# Nanobody mutations at a strand and loop surface of a Pandoraea thioesterase domain-containing protein

An arginine on one of the target's strands faces a pair of nanobody glutamates, with hydrophobic strand residues and a polar loop nearby. The target is a thioesterase domain-containing protein from Pandoraea oxalativorans. All structures and binding outcomes here are computed, and none is measured.

Target sequence: MAIVFAFTYKGFRMLCTALPETGGGFRATAQISSLTPGVSHDDRVITVHGGVYVKGPAAIEGAASLARMWVDAHPTK

Starting nanobody: QVQLVESGGGLVQAGGSLRLSCAASGSILRIKEMGWYRQAPGKQREVVATSILANIKEYADSVKGRFTISRDNDKNTVDLQMNNLKPEDTADYYCRAVIELGPNDFRLYWGQGTQVTVSS

Numbering is sequential along each chain rather than by an antibody scheme. Initially, binder E33 and E58 form salt bridges with target R13, while CDR2 rests against target V4. CDR3 runs along target D43 to V45, and framework residues cover target L35 and P37. Each step mutates the running best, beginning with this design.

## 1. L53F and L108K

Binder L53, in CDR2, touches target V4, and L108, in CDR3, touches target D43. The double variant is predicted to associate about as readily as the running best and is not kept. F53 additionally reaches target T17. K108 meets target S33, S34 and D43 and hydrogen bonds to the backbone of D42 and D43. These added contacts bring no evident net benefit.

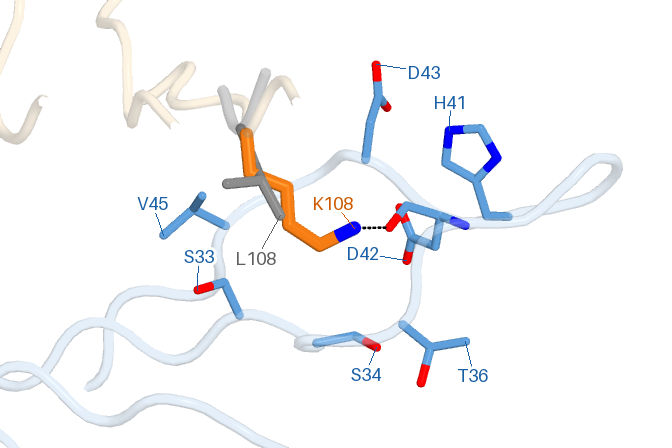
L108K near target S33, S34, D42 and D43, with the old side chain gray, the new one orange and target residues blue. In every panel, a dashed line is a polar contact in that particular model; the text follows the consensus of the predictions, so the two can differ.

## 2. L108I

Binder L108, beside target D43, becomes its isomer isoleucine. Predicted binding is weaker, so leucine stays. The variant has no reliable placement on the target, leaving no contacts to interpret. One possibility is that a branch so close to the backbone crowds CDR3 against the target loop.

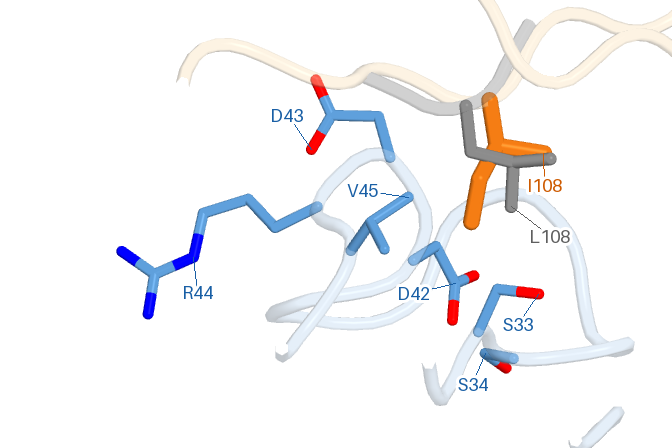
L108I beside target S33 and D42 to V45.

## 3. L108H

Histidine replaces the same leucine next to target D43. The mutation seems to leave modelled affinity intact and is not adopted. H108 contacts target S33, D43 and V45 and makes the same backbone bonds as K108. Binder K32, L53 and V98 lose contacts with target L15, V4 and V45, respectively, which may offset the gains.

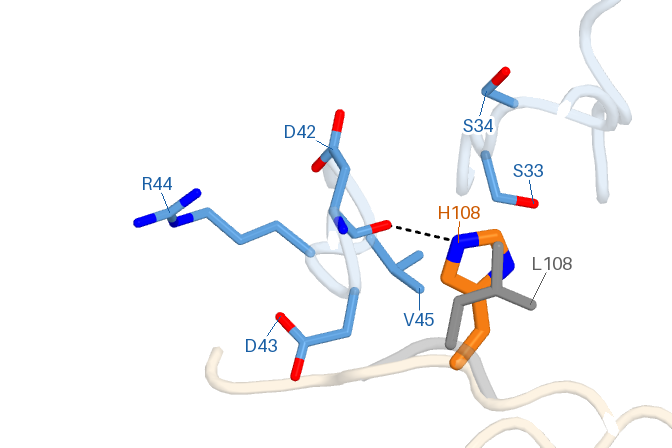
L108H among target S33, D42, D43 and V45.

## 4. E33W and L108H

E33W removes the CDR1 glutamate paired with target R13, while L108H again alters the contact with target D43. The variant is predicted to perform far worse than the running best and is discarded. No dependable pose emerges. Because L108H alone is tolerated, E33W is the likely cause, through loss of the salt bridge, added bulk or both.

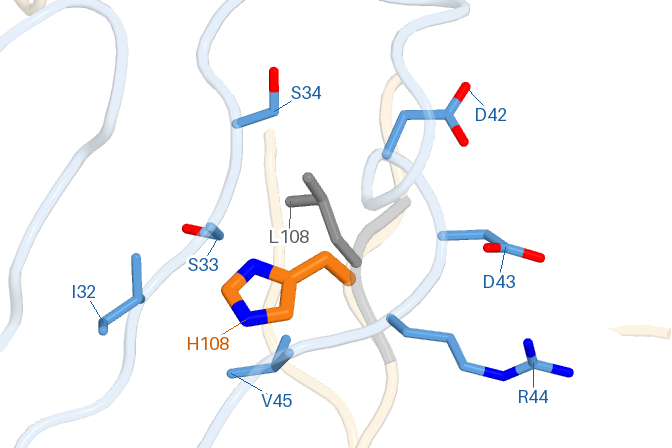
L108H near target S33 and D42 to V45, with the variant laid onto the earlier design's pose.

## 5. E33T and R107T

Threonine replaces both binder E33, the partner of target R13, and CDR3 residue R107, which lies against the like-charged target R44. The swap is expected to leave a much weaker binder, and neither mutation is kept. The model cannot place this variant with confidence. Losing the E33 charge is a plausible cause even without added bulk, but R107T may contribute.

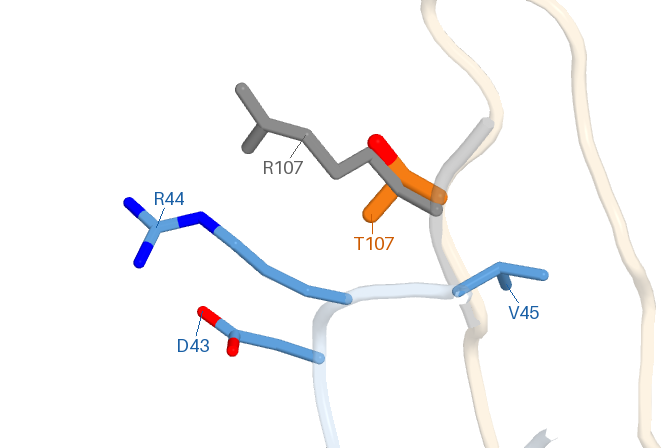
R107T near target D43, R44 and V45, with the variant laid onto the earlier design's pose.

## 6. L53I and L108A

These mutations reshape the binder leucines that touch target V4 and D43, respectively. The variant is predicted to associate more readily and becomes the running best. I53 retains the V4 contact, and A108 forms a backbone-to-backbone hydrogen bond with D43.

Elsewhere, binder T50 gains a hydrogen bond to target R13, and binder R96 moves away from that like charge and meets target L35. Binder I52 and V98 lose contact with target L15 and V45. A better environment for R13 may explain the gain, which cannot be assigned to either mutation alone.

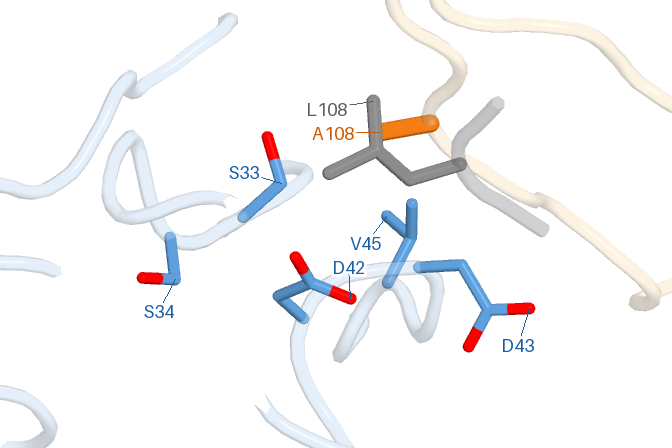
L108A beside target S33, D42, D43 and V45.

## 7. A108N

Binder A108, bonded through its backbone to target D43, becomes asparagine. Computed binding is weaker, and alanine stays. N108 keeps that bond, touches target S33 and hydrogen bonds to the backbone of target S34. However, binder R96 loses its own S34 bond and its L35 contact and returns toward target R13, which loses its bond from binder T50. Asparagine may be competing with R96 for the same backbone.

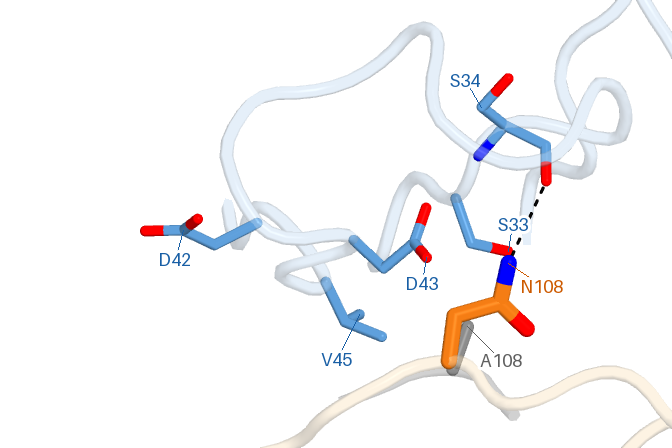
A108N near target S33, S34 and D43.

## 8. E33Y and R107K

E33Y replaces the binder's salt bridge partner for target R13 with an aromatic residue, and R107K retains a positive charge near target R44. The pair seems to diminish predicted affinity sharply and is dropped. The binding pose is again unresolved. Every variant lacking E33 has fared this way, suggesting that its carboxylate anchors the interface, although each also carries a second mutation.

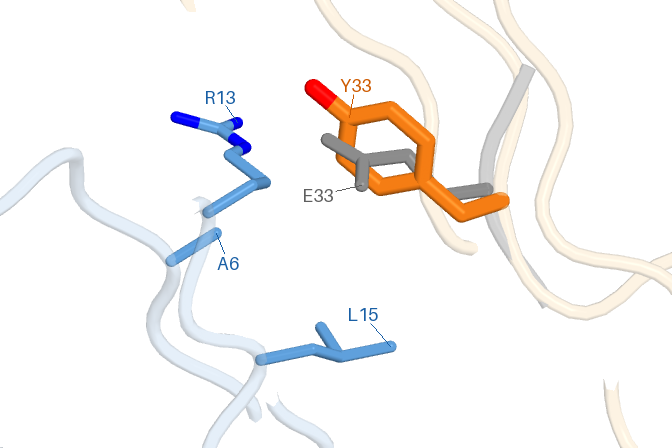
E33Y near target A6, R13 and L15, with the variant laid onto the earlier design's pose.

## 9. T50D

Binder T50, in CDR2, hydrogen bonds to target R13 and here becomes aspartate. In the model the variant performs worse than the running best, so threonine stays. D50 forms a salt bridge with R13, but binder E33 loses its own. Binder R96 and F106 also lose their interactions with target S34 and Q31. Another acid appears to compete for an arginine that already has partners.

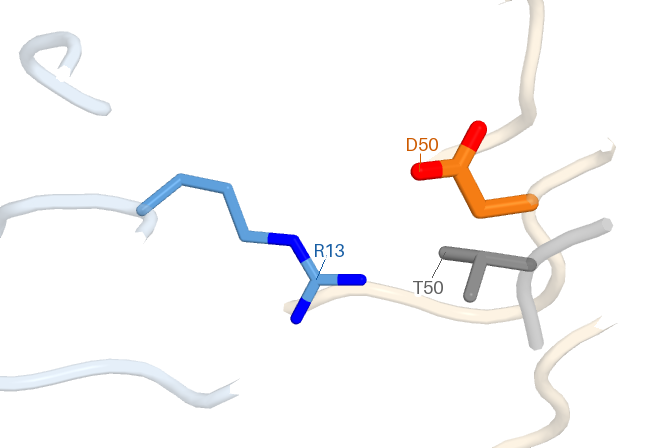
T50D beside target R13.

## 10. F106R

Binder F106, in CDR3, lies against target Q31 and V45 and shares a backbone hydrogen bond with V45. Swapping in arginine is predicted to leave a far weaker binder, and the mutation is rejected. No trustworthy pose is found. A flexible, charged side chain probably cannot cover the valine as a flat ring does, and it may be repelled by nearby target R44.

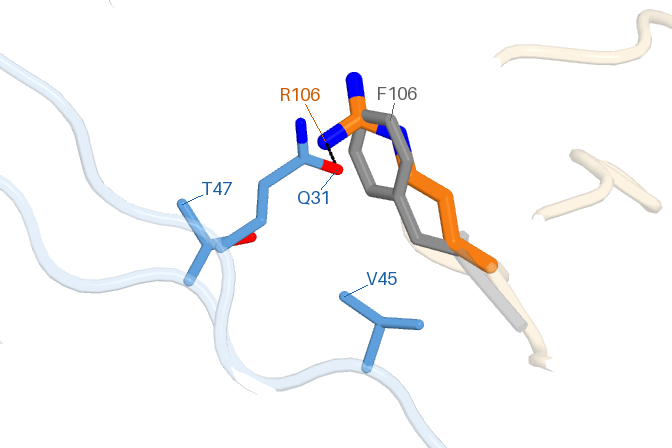
F106R among target Q31, V45 and T47.

## 11. A54Y

Binder A54, in CDR2, has no consistent target contact before it is enlarged to tyrosine. The variant is predicted to associate more readily and becomes the running best. Y54 lies across target A2, I3 and V4, while binder K32 loses its contact with target L15. The ring likely helps by covering nonpolar surface that alanine cannot reach.

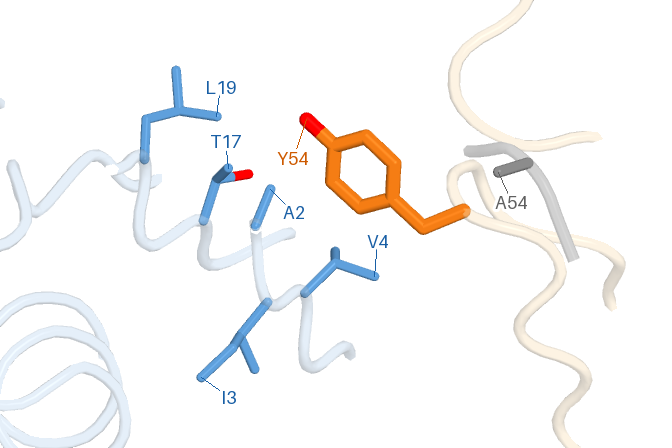
A54Y beside target A2, I3 and V4.

## 12. I52L

Binder I52, a CDR2 contact for target V4, becomes leucine. Modelled binding is weaker, and isoleucine is retained. L52 touches target L15 instead of V4, binder I53 also reaches L15, and Y54 trades target I3 for L19. Binder E33 and T50 both lose their bonds to target R13. The altered branching seems to shift CDR2 at the expense of the polar network.

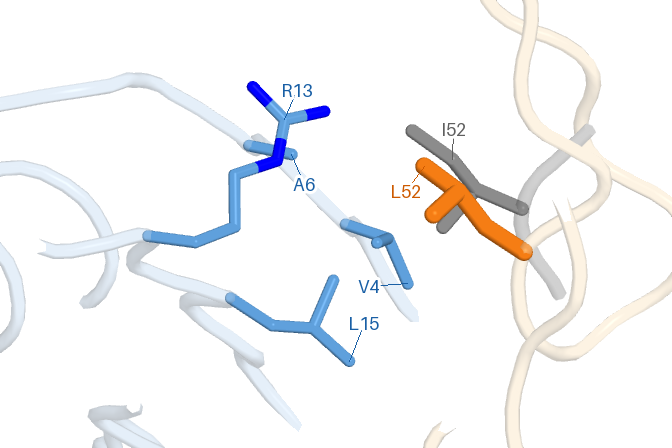
I52L among target V4, A6, R13 and L15.

## 13. R107S

Binder R107 rests against target R44 and, in this model of the running best, forms a salt bridge with target D42. Serine seems to diminish computed affinity and is not adopted. S107 only grazes target D43 and V45. Binder E33 and V98 lose contact with target L15, as does Y54 with I3. The long arginine apparently contributes more than any repulsion from R44 costs.

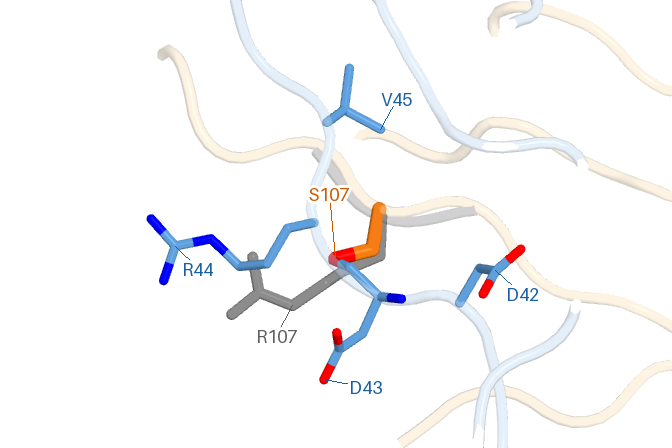
R107S near target D42, D43, R44 and V45.

## 14. Y54V and I56P

Both mutations fall in CDR2, where Y54 covers target A2 to V4 and I56 touches V4. The variant is predicted to perform worse than the running best and is set aside. V54 reaches only V4, and P56 has no stable contact. Reduced nonpolar coverage is a likely cause, and proline may also distort the loop, but the effects are not separated.

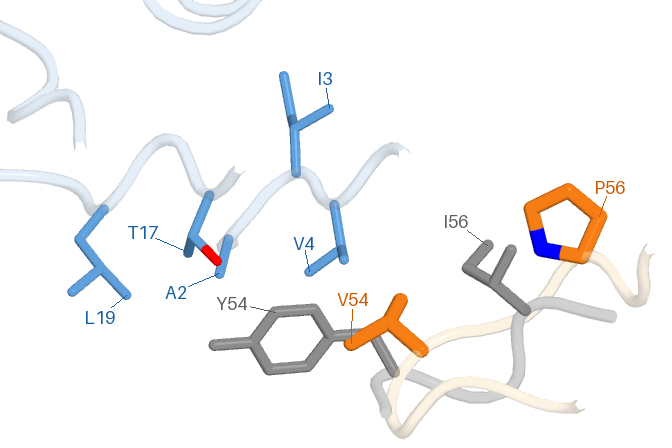
Y54V and I56P near target A2, I3 and V4.

## 15. I56V

Binder I56, against target V4, is shortened to valine. The swap is expected to leave a stronger binder, and it is carried into the running best. V56 still touches V4, and no other contact changes, so the contacts do not explain the gain.

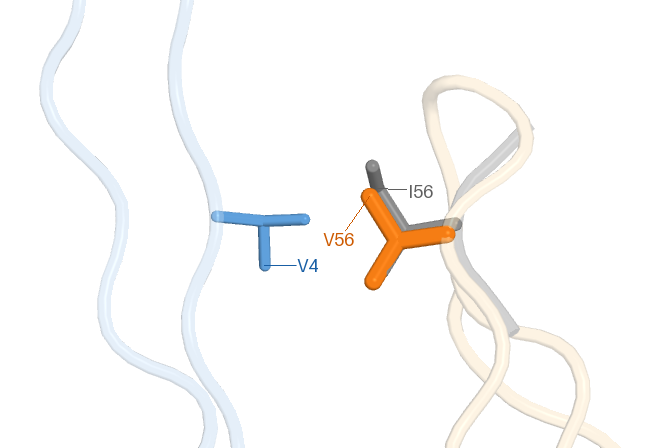
I56V beside target V4.

## 16. K57T and A108S

Binder K57, in CDR2, makes no lasting target contact, and A108 bonds to the backbone of target D43. The double variant is predicted to associate about as readily as the running best, which stays unchanged. T57 likewise does not engage the target, and S108 preserves the backbone bond. Neither side chain appears to add an interaction.

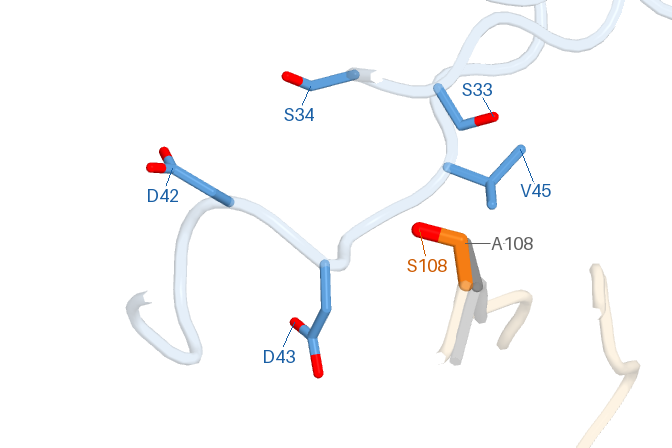
A108S near target S33, S34 and D43.

## 17. E58L

Leucine replaces binder E58, the CDR2 glutamate paired with target R13. Predicted binding is weaker, and glutamate stays. L58 touches target A6, but the salt bridge is gone and binder Y54 loses target I3. A small hydrophobic contact probably cannot replace the charge pair.

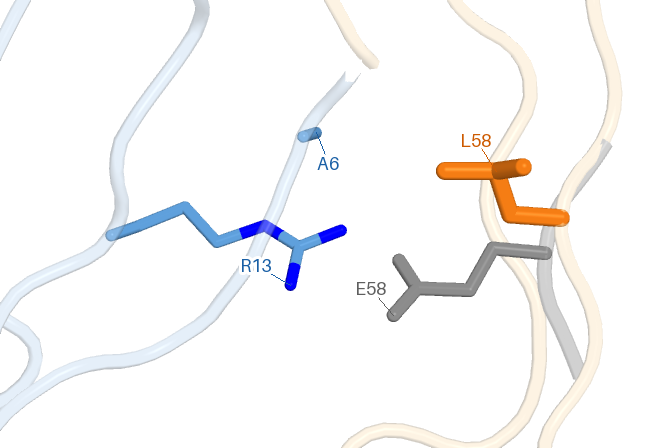
E58L near target A6 and R13.

## The final design

The best design overall comes from step 15 and carries L53I, A54Y, I56V and L108A. It is predicted to bind far better than the starting nanobody, with moderate confidence in the modelled interface.

Final nanobody: QVQLVESGGGLVQAGGSLRLSCAASGSILRIKEMGWYRQAPGKQREVVATSIIYNVKEYADSVKGRFTISRDNDKNTVDLQMNNLKPEDTADYYCRAVIELGPNDFRAYWGQGTQVTVSS

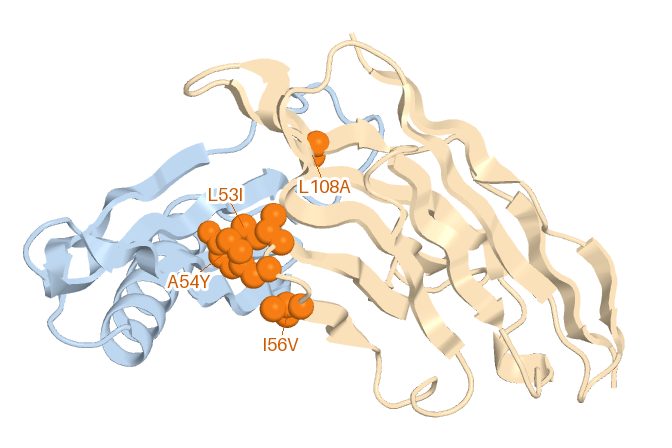
The whole final complex, with the target pale blue, the binder pale orange and side chains that differ from the start as orange spheres.

## What the predictions favor

At target R13, the predictions favor glutamates at binder positions 33 and 58, supported by neutral hydrogen bonds from T50 and framework Y37. Variants that remove either glutamate, or add an acid at position 50, fare worse.

At target A2 to V4, they favor a hydrophobic CDR2 surface: isoleucine at 52, a branched aliphatic residue at 53, tyrosine at 54 and valine at 56. Shape matters, since even leucine at 52 is disfavored.

Along target D43 to V45, they favor backbone hydrogen bonds from binder positions 106 and 108, with phenylalanine rather than arginine at 106 and arginine rather than serine at 107. Alanine or serine suffices at 108, where lysine and histidine offer no evident gain and isoleucine and asparagine are best avoided. Binder R96 at target S33 to L35, K32 at Q31 and the framework contacts with L35 and P37 complete the interface, although these binder residues are never mutated.

Overall, the predictions favor extending nonpolar coverage around target V4 while preserving the network around target R13.